Target, an HTH marR-type domain-containing protein from Alphaproteobacteria: MAKNVLPTISFAGLTELLGYQIRQAQTASFRDLAGPFRKLGITPGEFSLLTIIDANMDIRQLDLVRIYGLDKSTLSVAVNRLSDRGMIRRRRLPQDRRNQGLSLTDAGQDLLQTATRIVNDQEDRMKMVISPQELDVLMGALRRIAATLRER

Starting nanobody, numbered sequentially along the chain: QVQLQESGGGLVQAGGSLRLSCAASGRTSRLRLMGWFRQAPGKEREFVATVHLLLRPIVYADFVKGRFTLSRDNAKNMVYLQMNSLKPEDTAVYYCGAALTSPSRTGPDYYDYWGQGTQVTVSS

Folding the sequences together gives this model.
């Protein structure tokens, strides 16, 4: 009988770091979305952009940089890519000649609706392994950690 | 383009319960929020509860304190407000509101469509 046992590997306390656990959960979530999102031609970051634009008609790209904390060129690439696909429309704003307002096209709204169903399915699967009380505590803790670290 | 119809209001003794319903009809596929506001005589319309129709989170006003529960029908064009442990200060006209965008979930100025309102009266 062939023995298929992998060697035991020490993590040397790595698994006790908050940062490690946060990265493991994020990586698992993004891997779970990868297949379905590839079929839609978007990334999790682009899903977030579509969601924010859908909520805030005519939001400026400058406002997205401030809220999102993304590098300007990274955000511009994503906006251009979605615009080239006909998912986002740019519109000149009367009060700000240098910045355009962003909104979703009908196709962009349809794409967001489909992507949201995928995200909601993942949310349901994640919430099956945690209680409502644990969810409240977790969300609060993650928000405080993010706020504390985001100060630059 | 979107019509909202409330029902379920009435007169109830303090401590009692009512269930409000709101049916949305027309071009509902672009709606993002549906929820409830209330307006007592001489006061401004005040936020009660709302649900995001795509992302699903529900937000309640602080005064609700677990007494009210917002829910949706499987048909997705109905929202309900189960109101328990009613107090005289809950007396108001309750309005169903709906919005196409969601920059604010609690501000009435961000809601695009309103129902006619249903009276809730809670007696001592």
């Amino acid at each position: 009988m062939a023995k298929n046992v992998l060697p035991t590997i020490s993590f040397a306390g790595l698994t006790e770091l908050l940062g490690y656990q946060i990265r493991q959960a994020q990586t698992a979530s993004f891997r779970d979305l990868a297949g379905p999102f590839r079929k839609l031609g978007i990334t999790p970051g682009e899903f977030s952009l579509l969601t924010i634009i859908d909520a805030n008609m005519d939001i400026r790209q400058l406002d997205l940089v401030r809220i999102y904390g993304l590098d300007k060129s990274t955000l511009s690439v994503a906006v251009n890519r979605l615009s080239d696909r006909g998912m986002i429309r740019r519109r000149r704003l009367p009060q700000d000649r240098r910045n355009q307002g962003l909104s979703l096209t009908d196709a962009g709204q349809d794409l967001l609706q489909t992507a949201t169903r995928i995200v909601n399915d993942q949310e349901d699967r994640m919430k099956m392994v945690i209680s409502p009380q644990e969810l409240d505590v977790l969300m609060g803790a993650l928000r405080r950690i993010a706020a504390t670290l985001r100060e630059r | 383009q979107v019509q909202l119809q409330e029902s379920g209001g009435g007169l109830v003794q303090a401590g009692g319960s009512l269930r409000l319903s709101c049916a949305a009809s027309g071009r509902t596929s672009r709606l993002r929020l549906m929820g409830w506001f209330r307006q007592a005589p001489g006061k401004e319309r005040e936020f009660v509860a709302t649900v995001h129709l795509l992302l699903r989170p529900i937000v309640y006003a602080d005064f609700v304190k677990g007494r009210f529960t917002l829910s949706r029908d499987n048909a997705k064009n109905m929202v309900y407000l189960q109101m328990n442990s009613l107090k005289p200060e809950d007396t108001a006209v309750y309005y169903c509101g709906a919005a196409l965008t969601s920059p604010s979930r609690t501000g009435p100025d961000y809601y695009d469509y309103w129902g006619q309102g249903t009276q809730v009266t809670v007696s001592s």

All structures here, and every gain or loss in binding, are computed rather than measured.

## Step 1

The starting design, as the current lead, receives Arg32Asn, Leu55Phe and Pro103Ser. Arg32 in CDR1 forms a salt bridge with target Asp54. Leu55 in CDR2 grazes target Phe47, Thr51, Thr116 and Asn120, and Pro103 in CDR3 brushes target Ala55 and Asn56.

Binding-wise, the variant is predicted to be severely impaired. It has no reliable docked position, so its contacts cannot be read. Neutral asparagine cannot keep the salt bridge, a plausible cause, though the other substitutions may contribute.

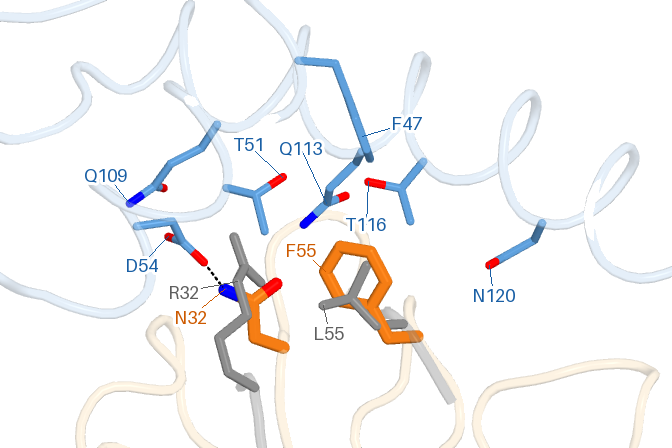
Leu55Phe and Arg32Asn with target residues including Phe47, Asp54 and Thr116; old side chains are gray, new ones orange and target residues blue. In every panel, a dashed line is a polar contact in that particular model; the text goes by what most predictions agree on, which may be fewer bonds.

## Step 2

This step combines Leu54Phe, Thr101Pro and Pro103Leu. Leu54 in CDR2 rests against target Leu112, Gln113 and Thr116, and its backbone hydrogen-bonds to target Asn120. In CDR3, Thr101 skims target Asp54 and Ala55, while Pro103 lightly meets Ala55 and Asn56.

The variant is expected to bind far more weakly than the current lead, and no dependable complex emerges. Phenylalanine may fit poorly in leucine's place, and moving a proline could reshape CDR3.

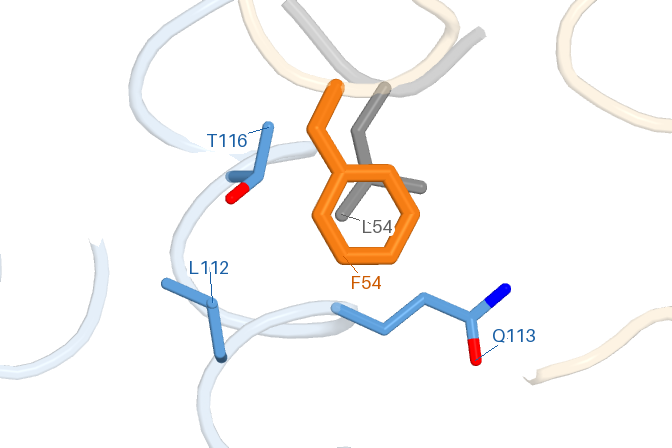
Leu54Phe beside target Leu112, Gln113 and Thr116.

## Step 3

Thr101Trp and Ser102Tyr change neighboring CDR3 residues. Thr101 only grazes target Asp54 and Ala55, while Ser102 makes a backbone-to-backbone hydrogen bond with Ala55.

Predicted affinity falls sharply relative to the current lead, and the binding mode becomes uncertain. A backbone bond requires the chains to approach closely, which probably leaves little room for two aromatic side chains.

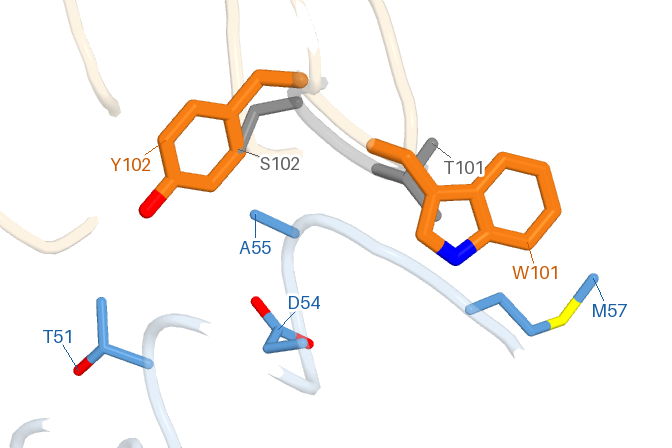
Thr101Trp and Ser102Tyr near target Thr51, Asp54, Ala55 and Met57.

## Step 4

The substitutions are Arg30Lys and Arg56Tyr. Arg30 in CDR1 pairs with target Asp106 and both lies against and hydrogen-bonds to target Gln109. Arg56 in CDR2 forms a salt bridge with target Asp124, leans on target Asn120 and hydrogen-bonds to its backbone.

Placed in the current lead, the pair shifts modelled binding very unfavorably, leaving no trustworthy pose. Tyrosine removes the charge facing Asp124, and lysine, though positive, lacks arginine's broad hydrogen-bonding head. Either could matter.

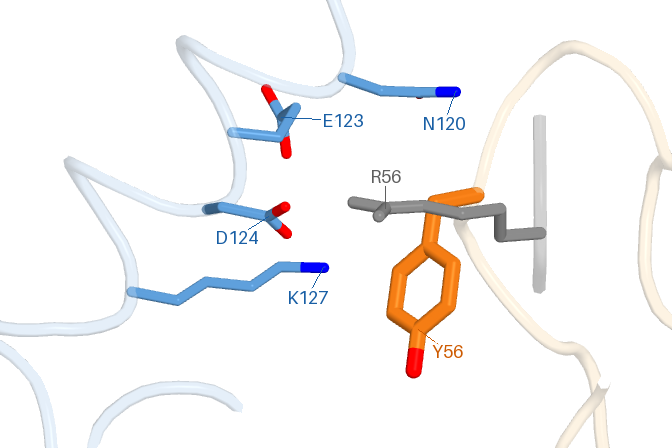
Arg56Tyr with target Asn120, Glu123, Asp124 and Lys127.

## Step 5

Arg30Lys now accompanies Arg56Asp. The original arginines engage target Asp106 and Gln109, and target Asn120 and Asp124, respectively.

Binding-wise, this variant is expected to be badly impaired, and it cannot be placed reliably. Aspartate would face Asp124 with a like charge, probably turning attraction into repulsion. Arg30Lys has a partner in both this step and the previous one, so its own cost remains unknown.

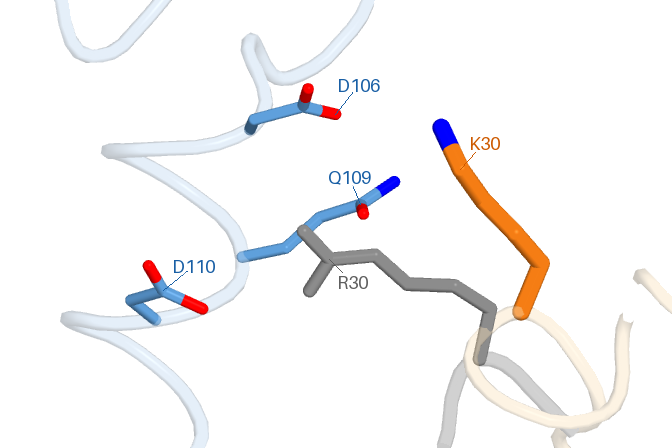
Arg30Lys near target Asp106, Gln109 and Asp110.

## Step 6

Arg30Met is paired with Leu54Val. Arg30 supplies the salt bridge to target Asp106, and Leu54 covers target Leu112, Gln113 and Thr116.

The variant is predicted to show much weaker binding than the current lead. Its docking is unresolved, but the chemistry suggests two losses: methionine has no charge to offer Asp106, and the shorter valine may not reach the target helix.

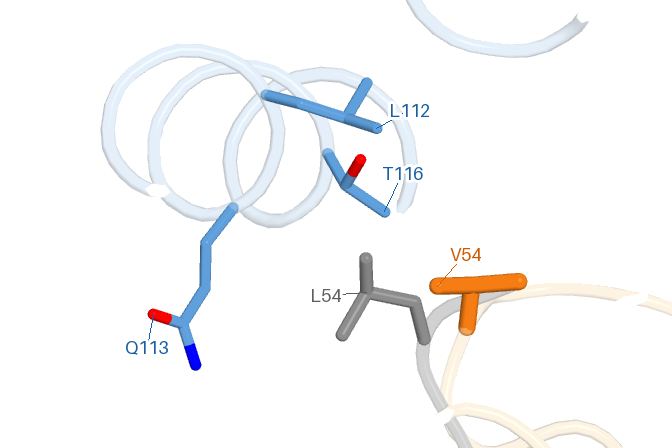
Leu54Val with target Leu112, Gln113 and Thr116, the variant superimposed on the earlier design's pose.

## Step 7

This step makes Leu54Pro and Thr101Met. Leu54 uses its side chain against target Leu112, Gln113 and Thr116 and its backbone against Asn120. Thr101 sits at the edge of target Asp54 and Ala55.

Computed affinity drops steeply against the current lead, with no convincing bound arrangement. Proline restricts the backbone and lacks an amide hydrogen, so it may distort CDR2. Methionine may also be too long for position 101.

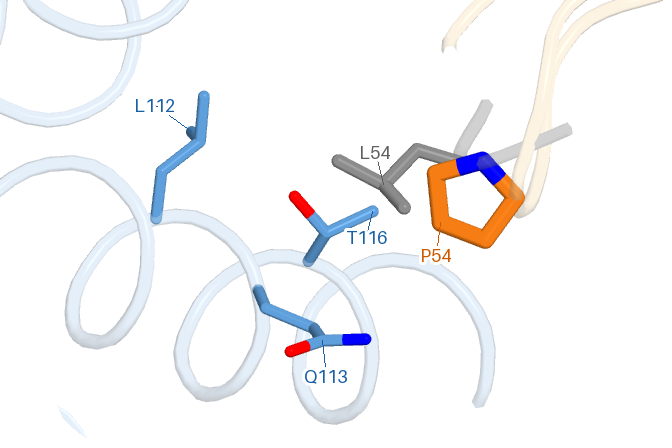
Leu54Pro with target Leu112, Gln113 and Thr116, the variant overlaid on the earlier design's pose.

## Step 8

Leu55Ala comes with Ser102Gln. Leu55 makes light contact with target Phe47, Thr51, Thr116 and Asn120, and Ser102 bonds through its backbone to target Ala55.

Together they move predicted binding strongly in the unfavorable direction, and the model finds no secure placement. Glutamine may crowd the approach to Ala55, as tyrosine might in step 3. Leucine's light contacts could also matter collectively, since alanine would give up most of them.

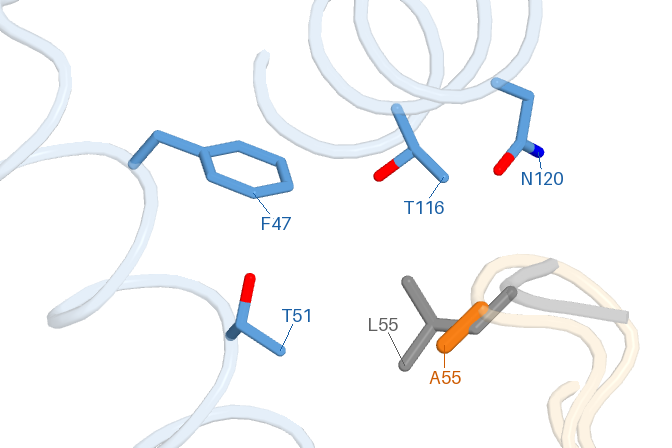
Leu55Ala among target Phe47, Thr51, Thr116 and Asn120.

## Step 9

The substitutions are Leu54Ala and Ser102Lys. Leu54 lies on target Leu112, Gln113 and Thr116, while Ser102 holds the backbone of target Ala55.

Binding-wise, the variant is modelled as heavily impaired and lacks a credible pose. Alanine removes most of the hydrophobic surface at position 54, and lysine is another long side chain at 102. Both explanations fit earlier steps, but neither is isolated.

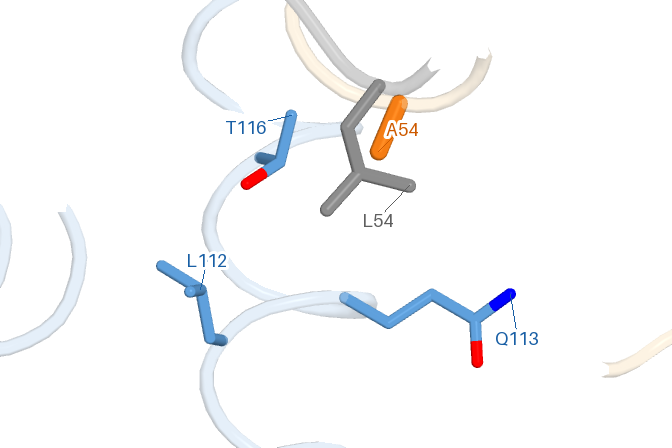
Leu54Ala facing target Leu112, Gln113 and Thr116.

## Step 10

Arg30His and Arg32Tyr replace both CDR1 arginines that contact the target. Arg30 engages target Asp106 and Gln109, and Arg32 lies against target Asp54 in a salt bridge.

The variant is expected to bind far less well than the current lead, and where it would sit is unclear. Histidine is mostly neutral at physiological pH and tyrosine is uncharged, so both salt bridges are probably forfeited.

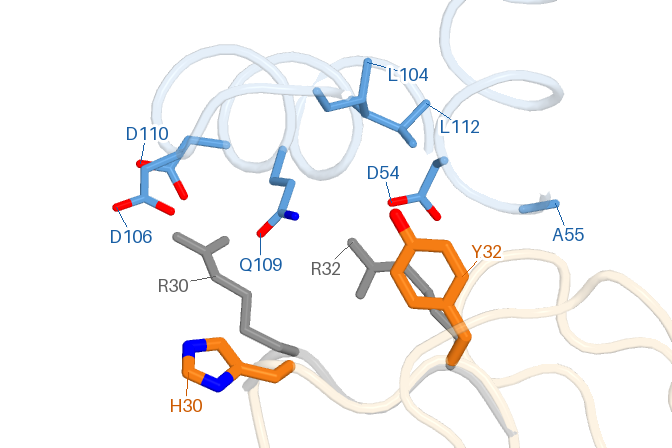
Arg30His and Arg32Tyr with target residues including Asp54, Asp106, Gln109 and Asp110, the variant superimposed on the earlier design's pose.

## Step 11

Ser102Ala, Pro103Lys and Gly107Asp all fall in CDR3. Ser102 has the backbone bond to target Ala55, Pro103 grazes target Ala55 and Asn56, and Gly107 has no consistent target contact.

Predicted affinity rises, and this variant becomes the current lead. Ala102 only brushes Ala55, without the backbone bond, Lys103 touches as lightly as proline did, and Asp107 makes no lasting contact. Binder Arg56 also ends up near the like-charged target Lys127. These contacts do not explain the gain, which may come from a change in loop shape.

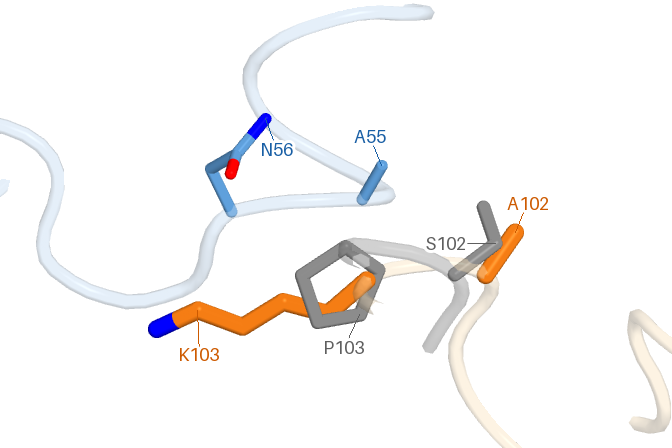
Pro103Lys and Ser102Ala beside target Ala55 and Asn56.

## Step 12

Pro57Ile and Thr101Ala go into the new lead. Pro57 in CDR2 does not consistently touch the target, and Thr101 skims target Asp54 and Ala55.

The pair shifts computed binding favorably, and both substitutions are carried forward. Ala101 now settles against Ala55, suggesting that a small side chain permits a closer fit. Ile57 has no stable contact, but the neighboring binder Arg56 is no longer close to target Lys127. Either change could account for the gain.

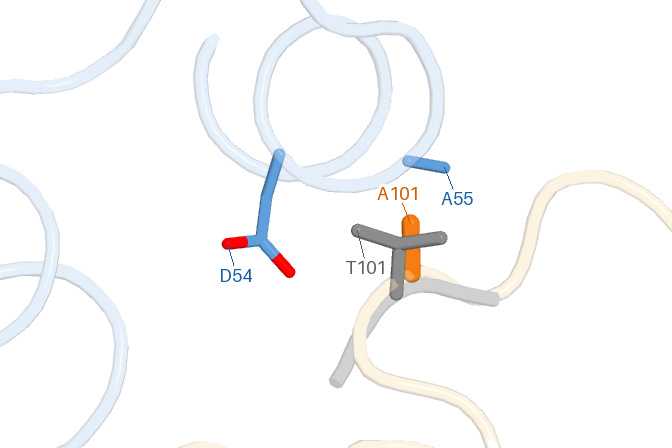
Thr101Ala next to target Asp54 and Ala55.

## Step 13

This step combines Arg30His, Leu54Ala and Lys103Asn. In the current lead, Arg30 contacts target Gln109 and pairs with target Asp110. Leu54 keeps its backbone bond to target Asn120, and Lys103 brushes target Ala55 and Asn56.

Binding-wise, the variant is predicted to be greatly impaired, with no reliable complex. Arg30His and Leu54Ala each appeared in an earlier large loss, which makes them likely contributors and leaves the effect of Lys103Asn unclear.

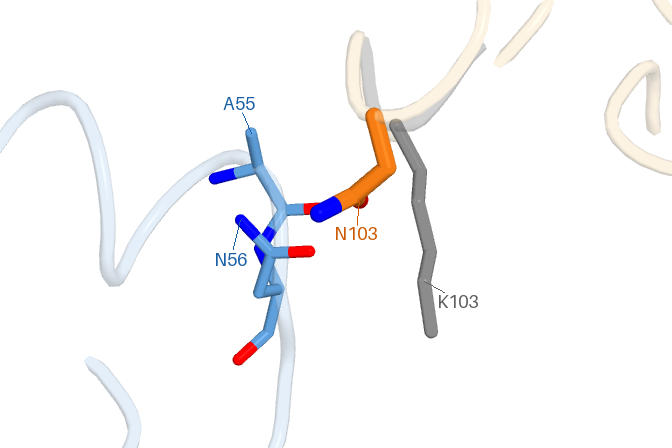
Lys103Asn with target Ala55 and Asn56, the variant overlaid on the earlier design's pose.

## Step 14

Leu54Val, Leu55Phe and Arg56Tyr rewrite a stretch of CDR2. Leu54 and Arg56 both hydrogen-bond to target Asn120, Arg56 pairs with target Asp124, and Leu55 grazes target Phe47, Thr51, Thr116 and Asn120.

The variant is expected to show far weaker binding than the current lead, and its position cannot be established. Losing the Asp124 salt bridge while reshaping both leucines probably undoes the loop's fit against the helix.

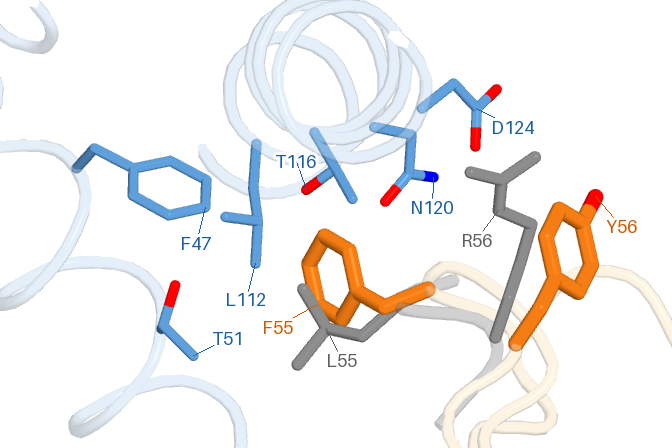
Leu55Phe and Arg56Tyr with target residues including Phe47, Thr116, Asn120 and Asp124, the variant superimposed on the earlier design's pose.

## Step 15

Arg105Tyr and Asp112Asn each remove a charge from CDR3. Neither original residue has a persistent target contact.

Modelled affinity rises relative to the current lead, and both substitutions are kept. Neither new residue holds a target contact either, but binder Lys103 gains a hydrogen bond to target Asn56. The effect is probably indirect, perhaps through a repositioning of CDR3.

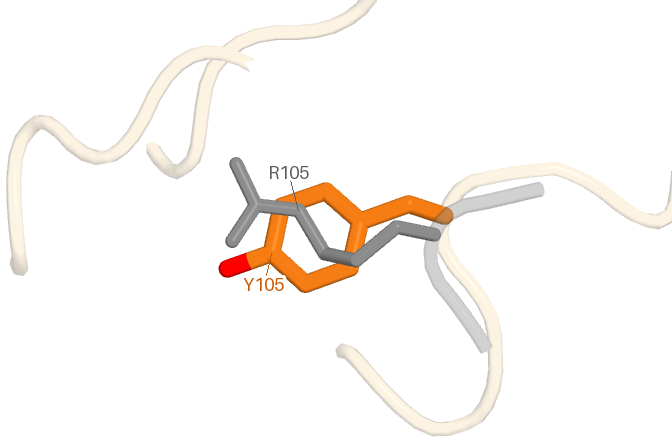
Arg105Tyr, with no target residue close enough to be drawn.

## Final design

The best design overall comes from step 15: QVQLQESGGGLVQAGGSLRLSCAASGRTSRLRLMGWFRQAPGKEREFVATVHLLLRIIVYADFVKGRFTLSRDNAKNMVYLQMNSLKPEDTAVYYCGAALAAKSYTDPDYYNYWGQGTQVTVSS

It carries Pro57Ile, Thr101Ala, Ser102Ala, Pro103Lys, Arg105Tyr, Gly107Asp and Asp112Asn. It is predicted to bind far better than the starting nanobody, although confidence in its interface is only moderate.

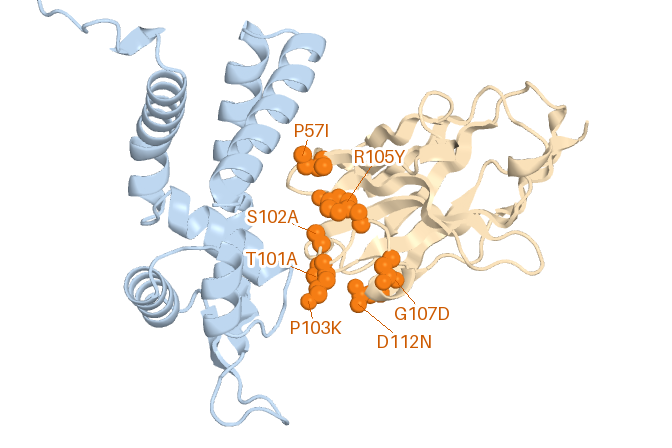
The final complex, with the target pale blue, the binder pale orange and side chains that differ from the start as orange spheres.

## What the target wants

The predictions favor arginines facing the aspartates on this mostly helical site. Binder Arg30 pairs with target Asp106 and Asp110 and hydrogen-bonds to Gln109, Arg32 pairs with target Asp54, and Arg56 engages target Asp124 and Asn120. They also favor leucine at binder positions 54 and 55, which rest on target Gln113 and Thr116, respectively, with the Leu54 backbone bonded to Asn120.

In CDR3, the favored combination is alanine at 101 and 102, beside target Ala55, and lysine at 103 to reach target Asn56. All the predicted gains come from changing this loop's light contacts or its backbone-bonded Ser102, together with residues that do not touch the target.

The predictions argue against replacing those three arginines, resizing either leucine, placing proline at 54 or 101, or putting long or bulky side chains at 101 and 102. Every step changes more than one residue, so these preferences are inferred from combinations.